A protein surface that mixes charged side chains, hydrophobic groups and exposed backbone poses a double problem: a binder must cover the nonpolar parts while giving any polar group it buries a partner in place of water. Here the surface belongs to a bacterial ferredoxin family protein, and the binder is a nanobody. All structures are modeled, and the effects on binding are computed estimates that no experiment has tested.

Target sequence: MTARKVPRERIPWHPSVEIAKCTGCRVCYEFCQHGVYEWDETAGRPVVARPLNCLVGCSGCQPRCPAGAVSFPDVAEIAALIREIRRELTEGDQAANSRPNRRA

Starting nanobody: QVQLQESGGGLVEAGGSLRLSCLGSGLTSSLIWMGWFRQAPGKEREFVASIFLRDGTTNYADSVKGRFTISRDNAKNTVYLQMSSLKPEDTAVYYCAGVTRSYPVVWGQGTQVTVSS

Modelled complex:
């Protein structure tokens, strides 16, 4: 059985910033080396502009937020979601291979 | 590990000035960011000012822009907050915070600033 790779865009791993807690210190924006954040100068707050740039499982910006405003999804829930999506992709391949008159 | 110690708090009249210091000790080469927060009684801790240690980039809360200046003495692992034109609403415990590569945010013990009307 060959496991399908789950597309990155189907995995909702990225930081969330609780605006009520954020004090505008720039730490998350300046720390992240993957370009996940942009800085909104008008609001004085980070924007999660490129959530798909966040590496799955990376949460280095969270313990560096002095306001405690940065959170990430539960790792076990993300792992379960990845398994579910992989199962769906495998079933789709099996259904396609079983169709009459399919071409190689 | 890193420890932070604030000093320089006290009682000052409105319109006056005060300079806070935050002295870092221990593995201070691991610090990448230092900043000041403050907490008045019954209120949430709020951001005041910060400095990124690699390039000296500073940031300020809107409520203190033009009145407070954060600076660094590179030789002493010390960050300063020069406070001017102080107002009674600046009364709070002021905390120094430091961000490292390896550990959660490090906090000092705080220093009281009281601005009398």
């Amino acid at each position: 059985m060959t496991a399908r790779k789950v597309p990155r865009e189907r995995i909702p791993w990225h930081p969330s910033v609780e605006i009520a807690k954020c004090t505008g210190c720039r730490v998350c924006y300046e720390f992240c080396q993957h370009g996940v954040y942009e800085w909104d100068e008008t609001a004085g707050r980070p924007v999660v502009a490129r959530p798909l740039n966040c590496l799955v499982g990376c949460s280095g910006c969270q313990p560096r937020c002095p306001a405690g405003a940065v959170s990430f999804p539960d790792v076990a829930e993300i792992a379960a979601l990845i398994r579910e999506i992989r199962r769906e992709l495998t079933e789709g391949d099996q259904a396609a291979n079983s169709r009459p008159n399919r071409r190689a | 590990q890193v420890q932070l110690q604030e000093s320089g708090g006290g009682l000052v009249e409105a319109g006056g000035s005060l300079r806070l210091s935050c002295l870092g000790s221990g593995l201070t080469s691991s610090l990448i960011w230092m900043g000041w927060f403050r907490q008045a009684p019954g209120k949430e801790r709020e951001f005041v000012a910060s400095i990124f240690l690699r390039d000296g980039t500073t940031n300020y809360a809107d409520s203190v822009k033009g009145r407070f200046t954060i600076s660094r003495d590179n030789a002493k692992n010390t960050v300063y907050l020069q406070m001017s034109s102080l107002k009674p609403e600046d009364t709070a415990v002021y905390y120094c915070a430091g961000v490292t590569r390896s550990y959660p945010v490090v906090w000092g013990q705080g220093t009281q600033v009281t601005v009398s009307s």

Numbering runs sequentially along each chain rather than by an antibody scheme. Each mutant is compared with the parent sequence, the best nanobody so far. The starting design has no reliably predicted position on the target.

W33→V + P104→M, in CDR1 and CDR3, is inferior by the score. It shrinks a large aromatic side chain and replaces a rigid proline with a flexible residue. Neither parent nor mutant docks convincingly, so no contact explains the decline.

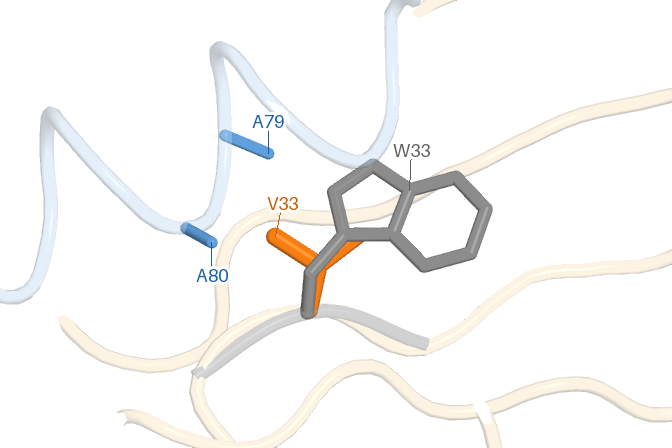
W33→V near target A79 and A80, with the parent overlaid on the mutant's pose; the old side chain is gray, the new one orange and target residues blue. Throughout, dashed lines are the polar contacts of just the one model drawn; a bond that most other predictions lack is treated as absent in the text.

Y103→A + V105→I leaves the score about level. CDR3 loses an aromatic ring and gains a slightly longer aliphatic side chain, but its placement remains uncertain and the parent sequence stays.

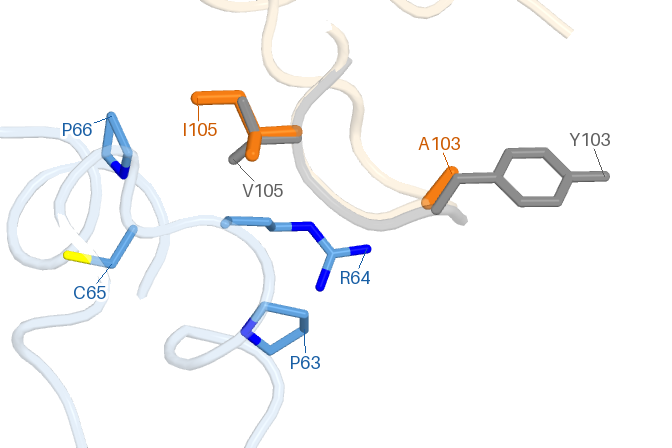
Y103→A + V105→I with target P63, R64, C65 and P66.

V99→Y + P104→L is inferior by the score. Both mutations add bulk to CDR3, and the extra surface brings no well-defined interface.

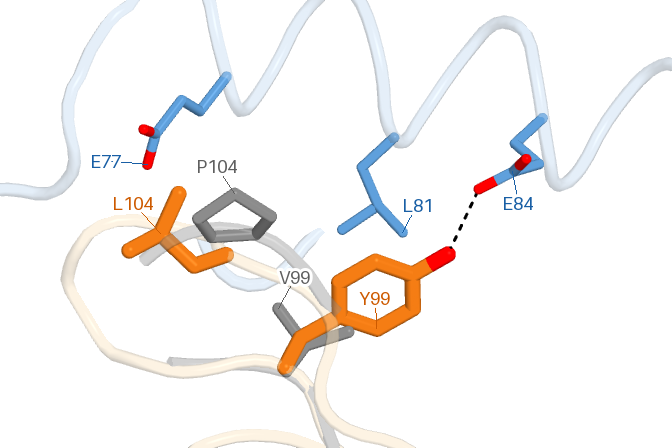
V99→Y + P104→L near target E77, L81 and E84, with the parent overlaid on the mutant's pose.

By the score, R101→E + S102→N is inferior. It reverses a positive charge in CDR3 and enlarges the polar neighbor. Without a dependable complex, the decline cannot be traced to a particular charge pair.

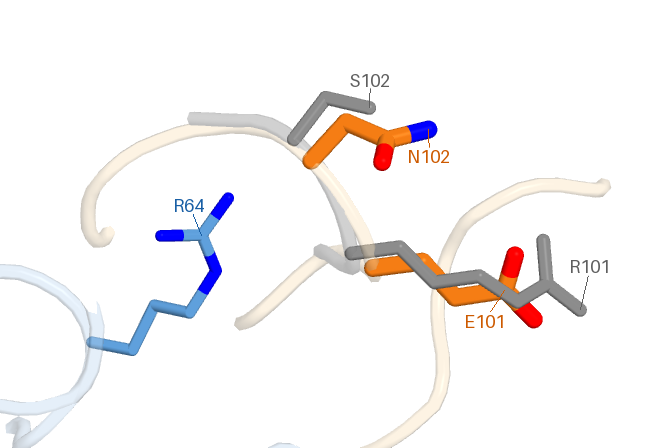
R101→E + S102→N near target R64, with the parent overlaid on the mutant's pose.

V105→G proves inferior by the score. Glycine removes a hydrophobic side chain and loosens the CDR3 backbone. Either might matter, but the docking is too uncertain to tell.

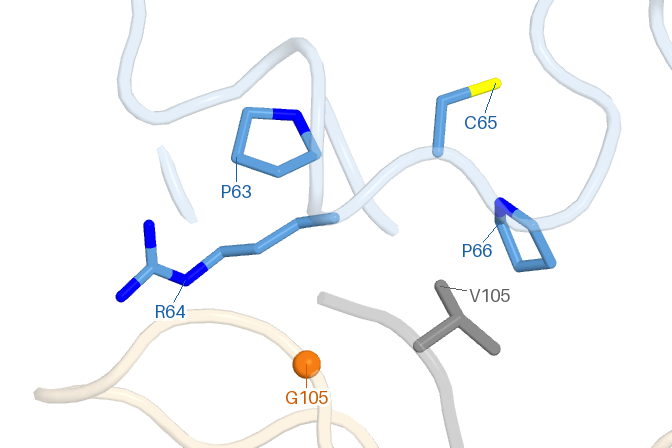
V105→G with target P63, R64, C65 and P66.

The mutant V99→P + S102→R scores as inferior. It constrains the CDR3 backbone and adds a positive charge, with no trustworthy contacts to explain the result.

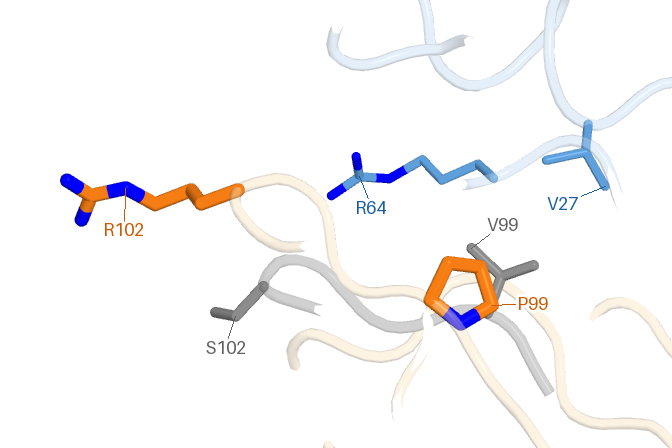
V99→P + S102→R with target V27 and R64.

T57→H + S102→W is roughly equivalent to the parent by the score. Aromatic rings in CDR2 and CDR3 leave the orientation unresolved, and the starting design remains the parent sequence.

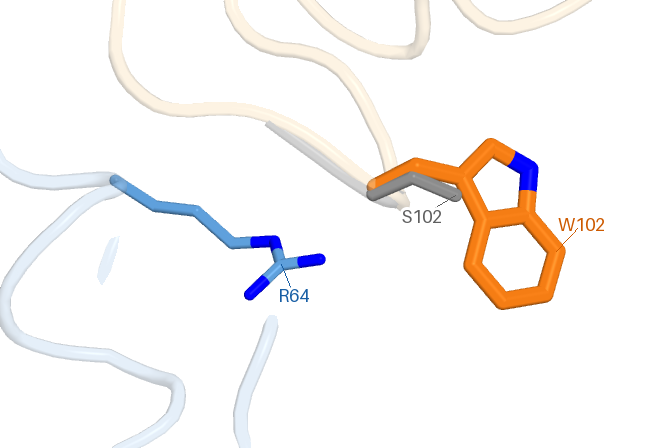
S102→W with target R64.

F52→L + V105→I is superior by the score and becomes the parent sequence. A defined complex now appears. In CDR2, L52 rests against E30 on a target helix. In CDR3, I105 forms a main-chain hydrogen bond with the backbone of target P63 and lies against target R64 and P66. The smaller leucine and longer isoleucine may each fit better, but this comparison does not separate them.

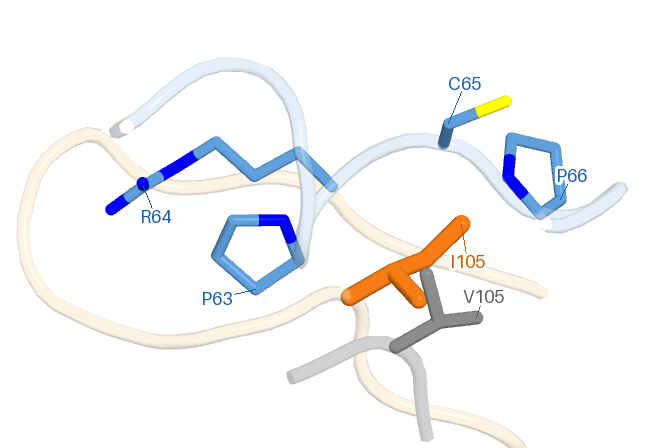
V105→I with target P63, R64, C65 and P66.

R54→D + S102→D is far inferior by the score. In the parent, R54 of CDR2 grazes target E30 and S102 grazes target R64; the mutant has no settled placement. Repulsion between D54 and target E30 is a plausible cause, although D102 may share the responsibility.

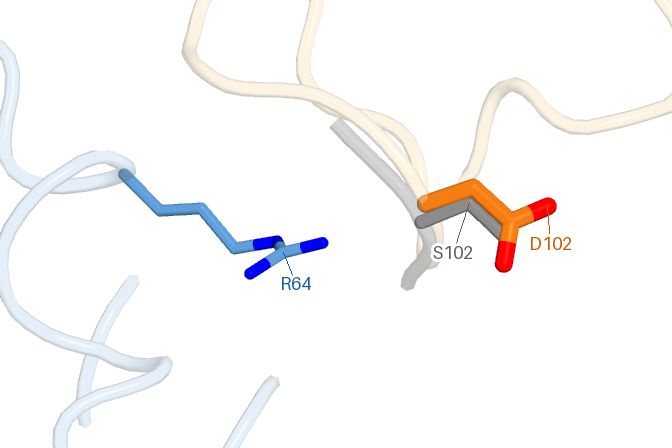
S102→D with target R64.

N59→I + T100→V comes out inferior by the score. The parent's N59, in CDR2, hydrogen-bonds to the backbone of target G24 and leans on target R26, whereas isoleucine merely rests against G24. Position 100 keeps its backbone bond to target R64.

Other contacts shift. Binder W33 gains packing against target C25 and P66, but binder F47, I105 and W107 lose theirs with target C25, R64 and P66, respectively. Binder R54 also nears the like-charged target R26. Loss of the asparagine's bond may drive this rearrangement, though neither mutation is tested alone.

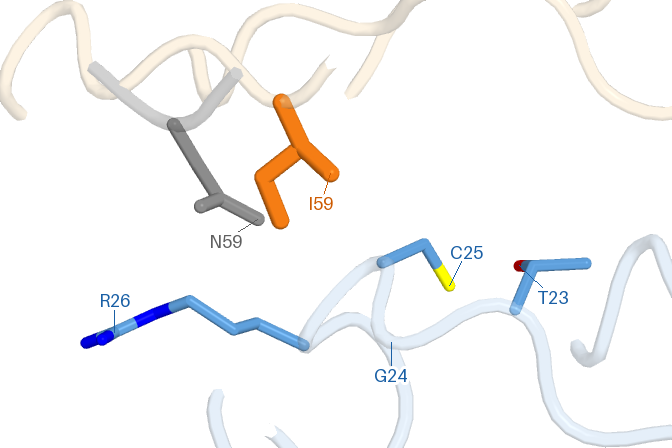
N59→I with target T23, G24, C25 and R26.

R101→Y, in CDR3, is superior by the score and is carried forward. Both side chains lie against target F31 and Q33, and the backbone bond to target R64 persists. Tyrosine trades arginine's hydrogen bond to the F31 backbone for one to Q33. Its ring and hydroxyl may suit this pairing of an aromatic residue and an amide.

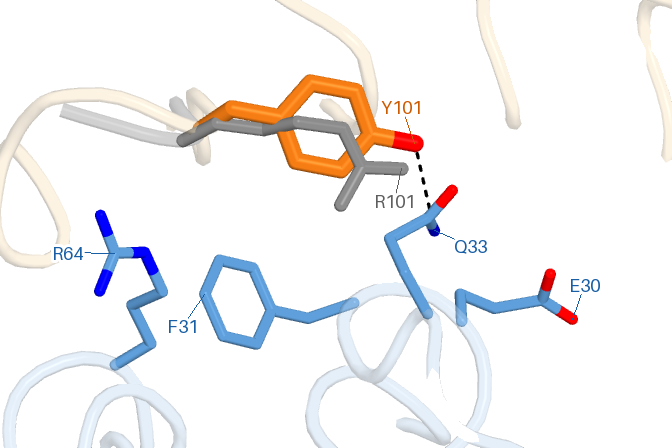
R101→Y with target E30, F31, Q33 and R64.

By the score, W33→A is far inferior. The CDR1 tryptophan hydrogen-bonds to the backbone of target C25 and covers target V27. Alanine has neither the indole NH nor the broad nonpolar face, and the docking becomes unreliable, suggesting that tryptophan serves as an anchor.

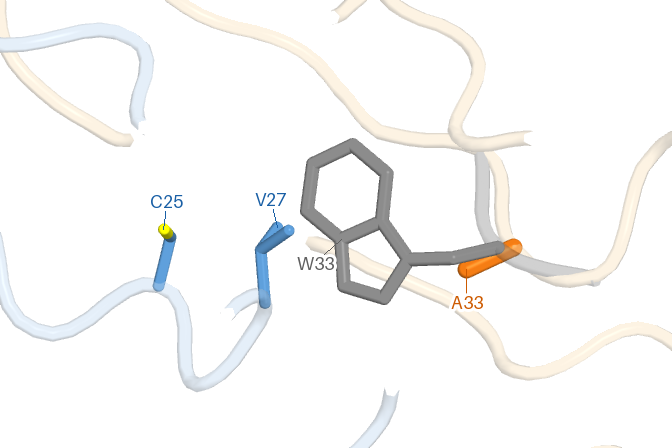
W33→A near target C25 and V27, with the mutant overlaid on the parent's pose.

N59→M is inferior by a wide margin in the score. Asparagine's bond to target G24 and contact with target R26 give way to an undefined interface. Methionine, like isoleucine, lacks the amide, so this target loop appears to prefer a compact polar partner.

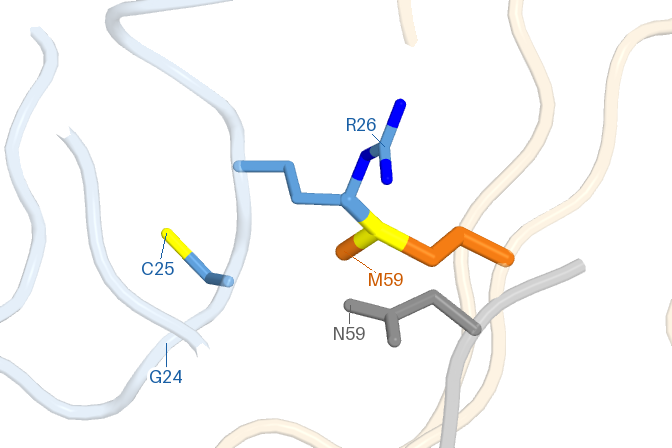
N59→M with target G24, C25 and R26.

W33→L + P104→E scores as far inferior. Leucine cannot reproduce tryptophan's hydrogen bond to target C25, and glutamate puts a charge where binder P104 meets the nonpolar ring of target P63. Either change could explain why the complex is no longer predicted with confidence.

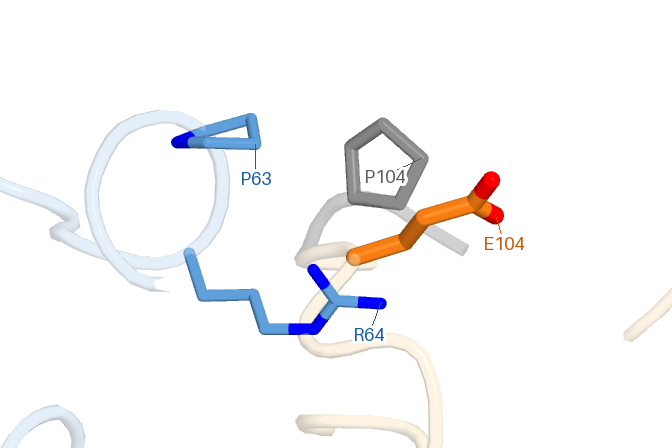
P104→E near target P63 and R64, with the mutant overlaid on the parent's pose.

Y101→R + Y103→A is superior by the score and becomes the parent sequence. R101 regains its bond to the backbone of target F31, giving up tyrosine's bond to Q33. A103 keeps the backbone bond to target R64, which needs no aromatic ring.

Because position 101 reverts, this mutant differs from the earlier F52→L + V105→I parent only by A103. Alanine therefore helps in that background, though its contacts do not show why. The mutant also differs from Y103→A + V105→I, which merely matched the start, only by L52, so leucine contributes too.

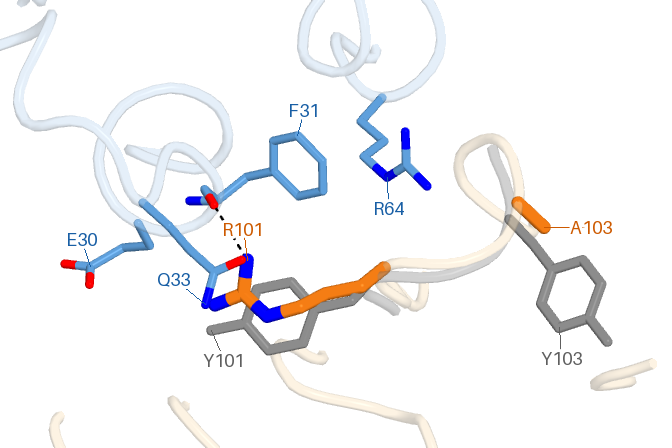
Y101→R + Y103→A with target E30, F31, Q33 and R64.

The pair L52→F + A103→L is far inferior by the score. The parent's L52 meets target E30 and its A103 backbone bonds to target R64, but the mutant finds no clear orientation. Both side chains grow, so crowding at either position is a possible cause.

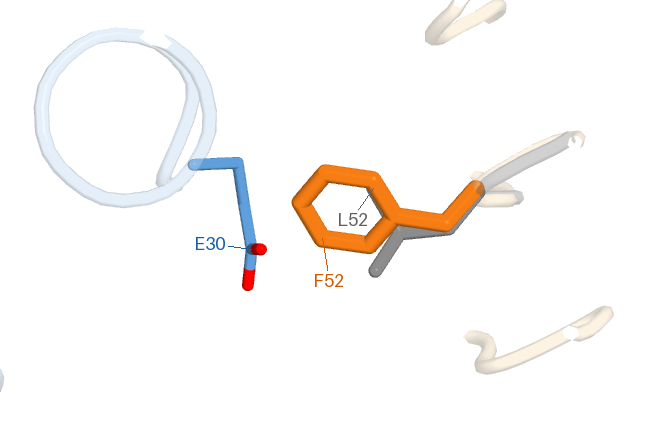
L52→F near target E30, with the mutant overlaid on the parent's pose.

S50→K, in CDR2, gives a greatly inferior score. Serine only brushes target C25, yet with lysine the predicted docking loses definition. A long cation may lack room here, or be repelled by target R26.

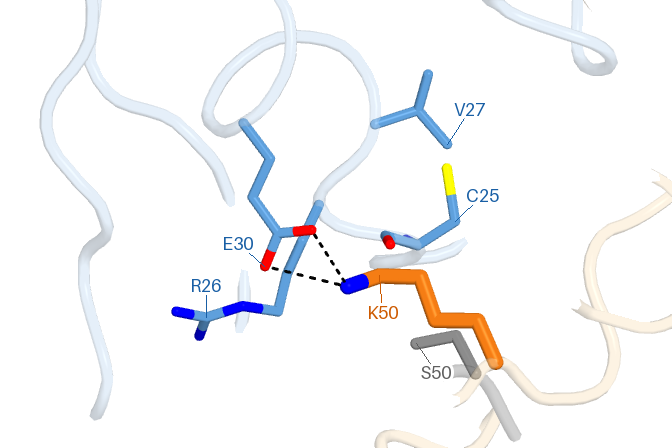
S50→K with target C25, R26, V27 and E30.

M34→E + L53→S is superior by the score and is retained. Both positions, in CDR1 and CDR2, become more polar, but neither makes a lasting contact with the target before or after. Their contacts do not explain the gain, which may arise indirectly through loop shape.

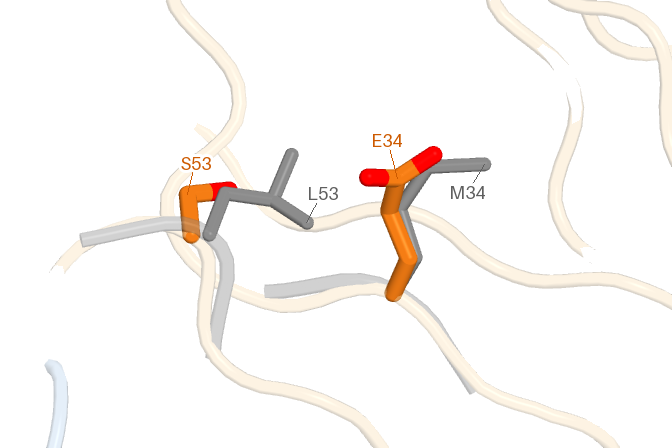
M34→E + L53→S, with no target residue close enough to be drawn.

This mutant is the best overall, far superior to the start by the score and with a confidently predicted interface. It carries M34→E + F52→L + L53→S + Y103→A + V105→I.

Final nanobody: QVQLQESGGGLVEAGGSLRLSCLGSGLTSSLIWEGWFRQAPGKEREFVASILSRDGTTNYADSVKGRFTISRDNAKNTVYLQMSSLKPEDTAVYYCAGVTRSAPIVWGQGTQVTVSS

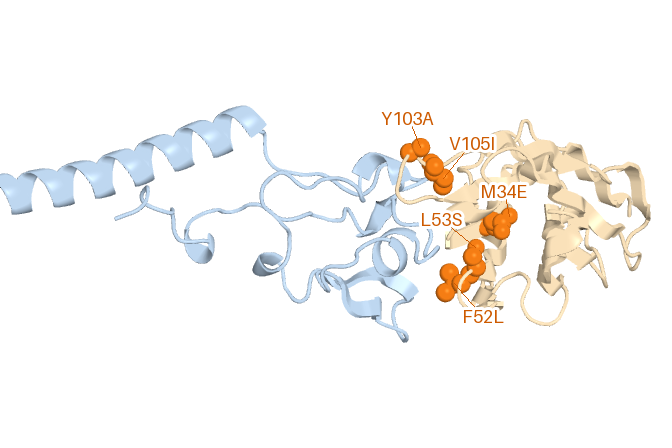
The final complex, with the target pale blue, the binder pale orange and side chains that differ from the start as orange spheres.

The predictions favor a binder that meets target P63, R64 and P66 with both backbone hydrogen bonds and nonpolar side chains. The main chain of binder T100, R101 and A103 bonds to target R64, and that of I105 to target P63. Binder V99, P104 and I105 supply the surrounding packing, while framework F37, F47 and W107 together cover target P66 and the T23–C25 loop. Position 103 does best with a small alanine. Position 101 accepts arginine or tyrosine, both able to pack and hydrogen-bond, with tyrosine ahead in the only direct comparison.

Across target C25 to F31, the models favor tryptophan at binder position 33, leucine over phenylalanine at 52, a small serine at 50 and asparagine at 59. In the final complex, binder N59 retains only its packing against target R26, I32 lies against target F31, and R54 forms a salt bridge with target E30. Polar residues at 34 and 53 are favored as a pair.

The predictions argue against shrinking W33, making position 59 hydrophobic or placing lysine at 50. With less certainty, because the mutations come in pairs, they also disfavor acidic residues at 54, 102 and 104.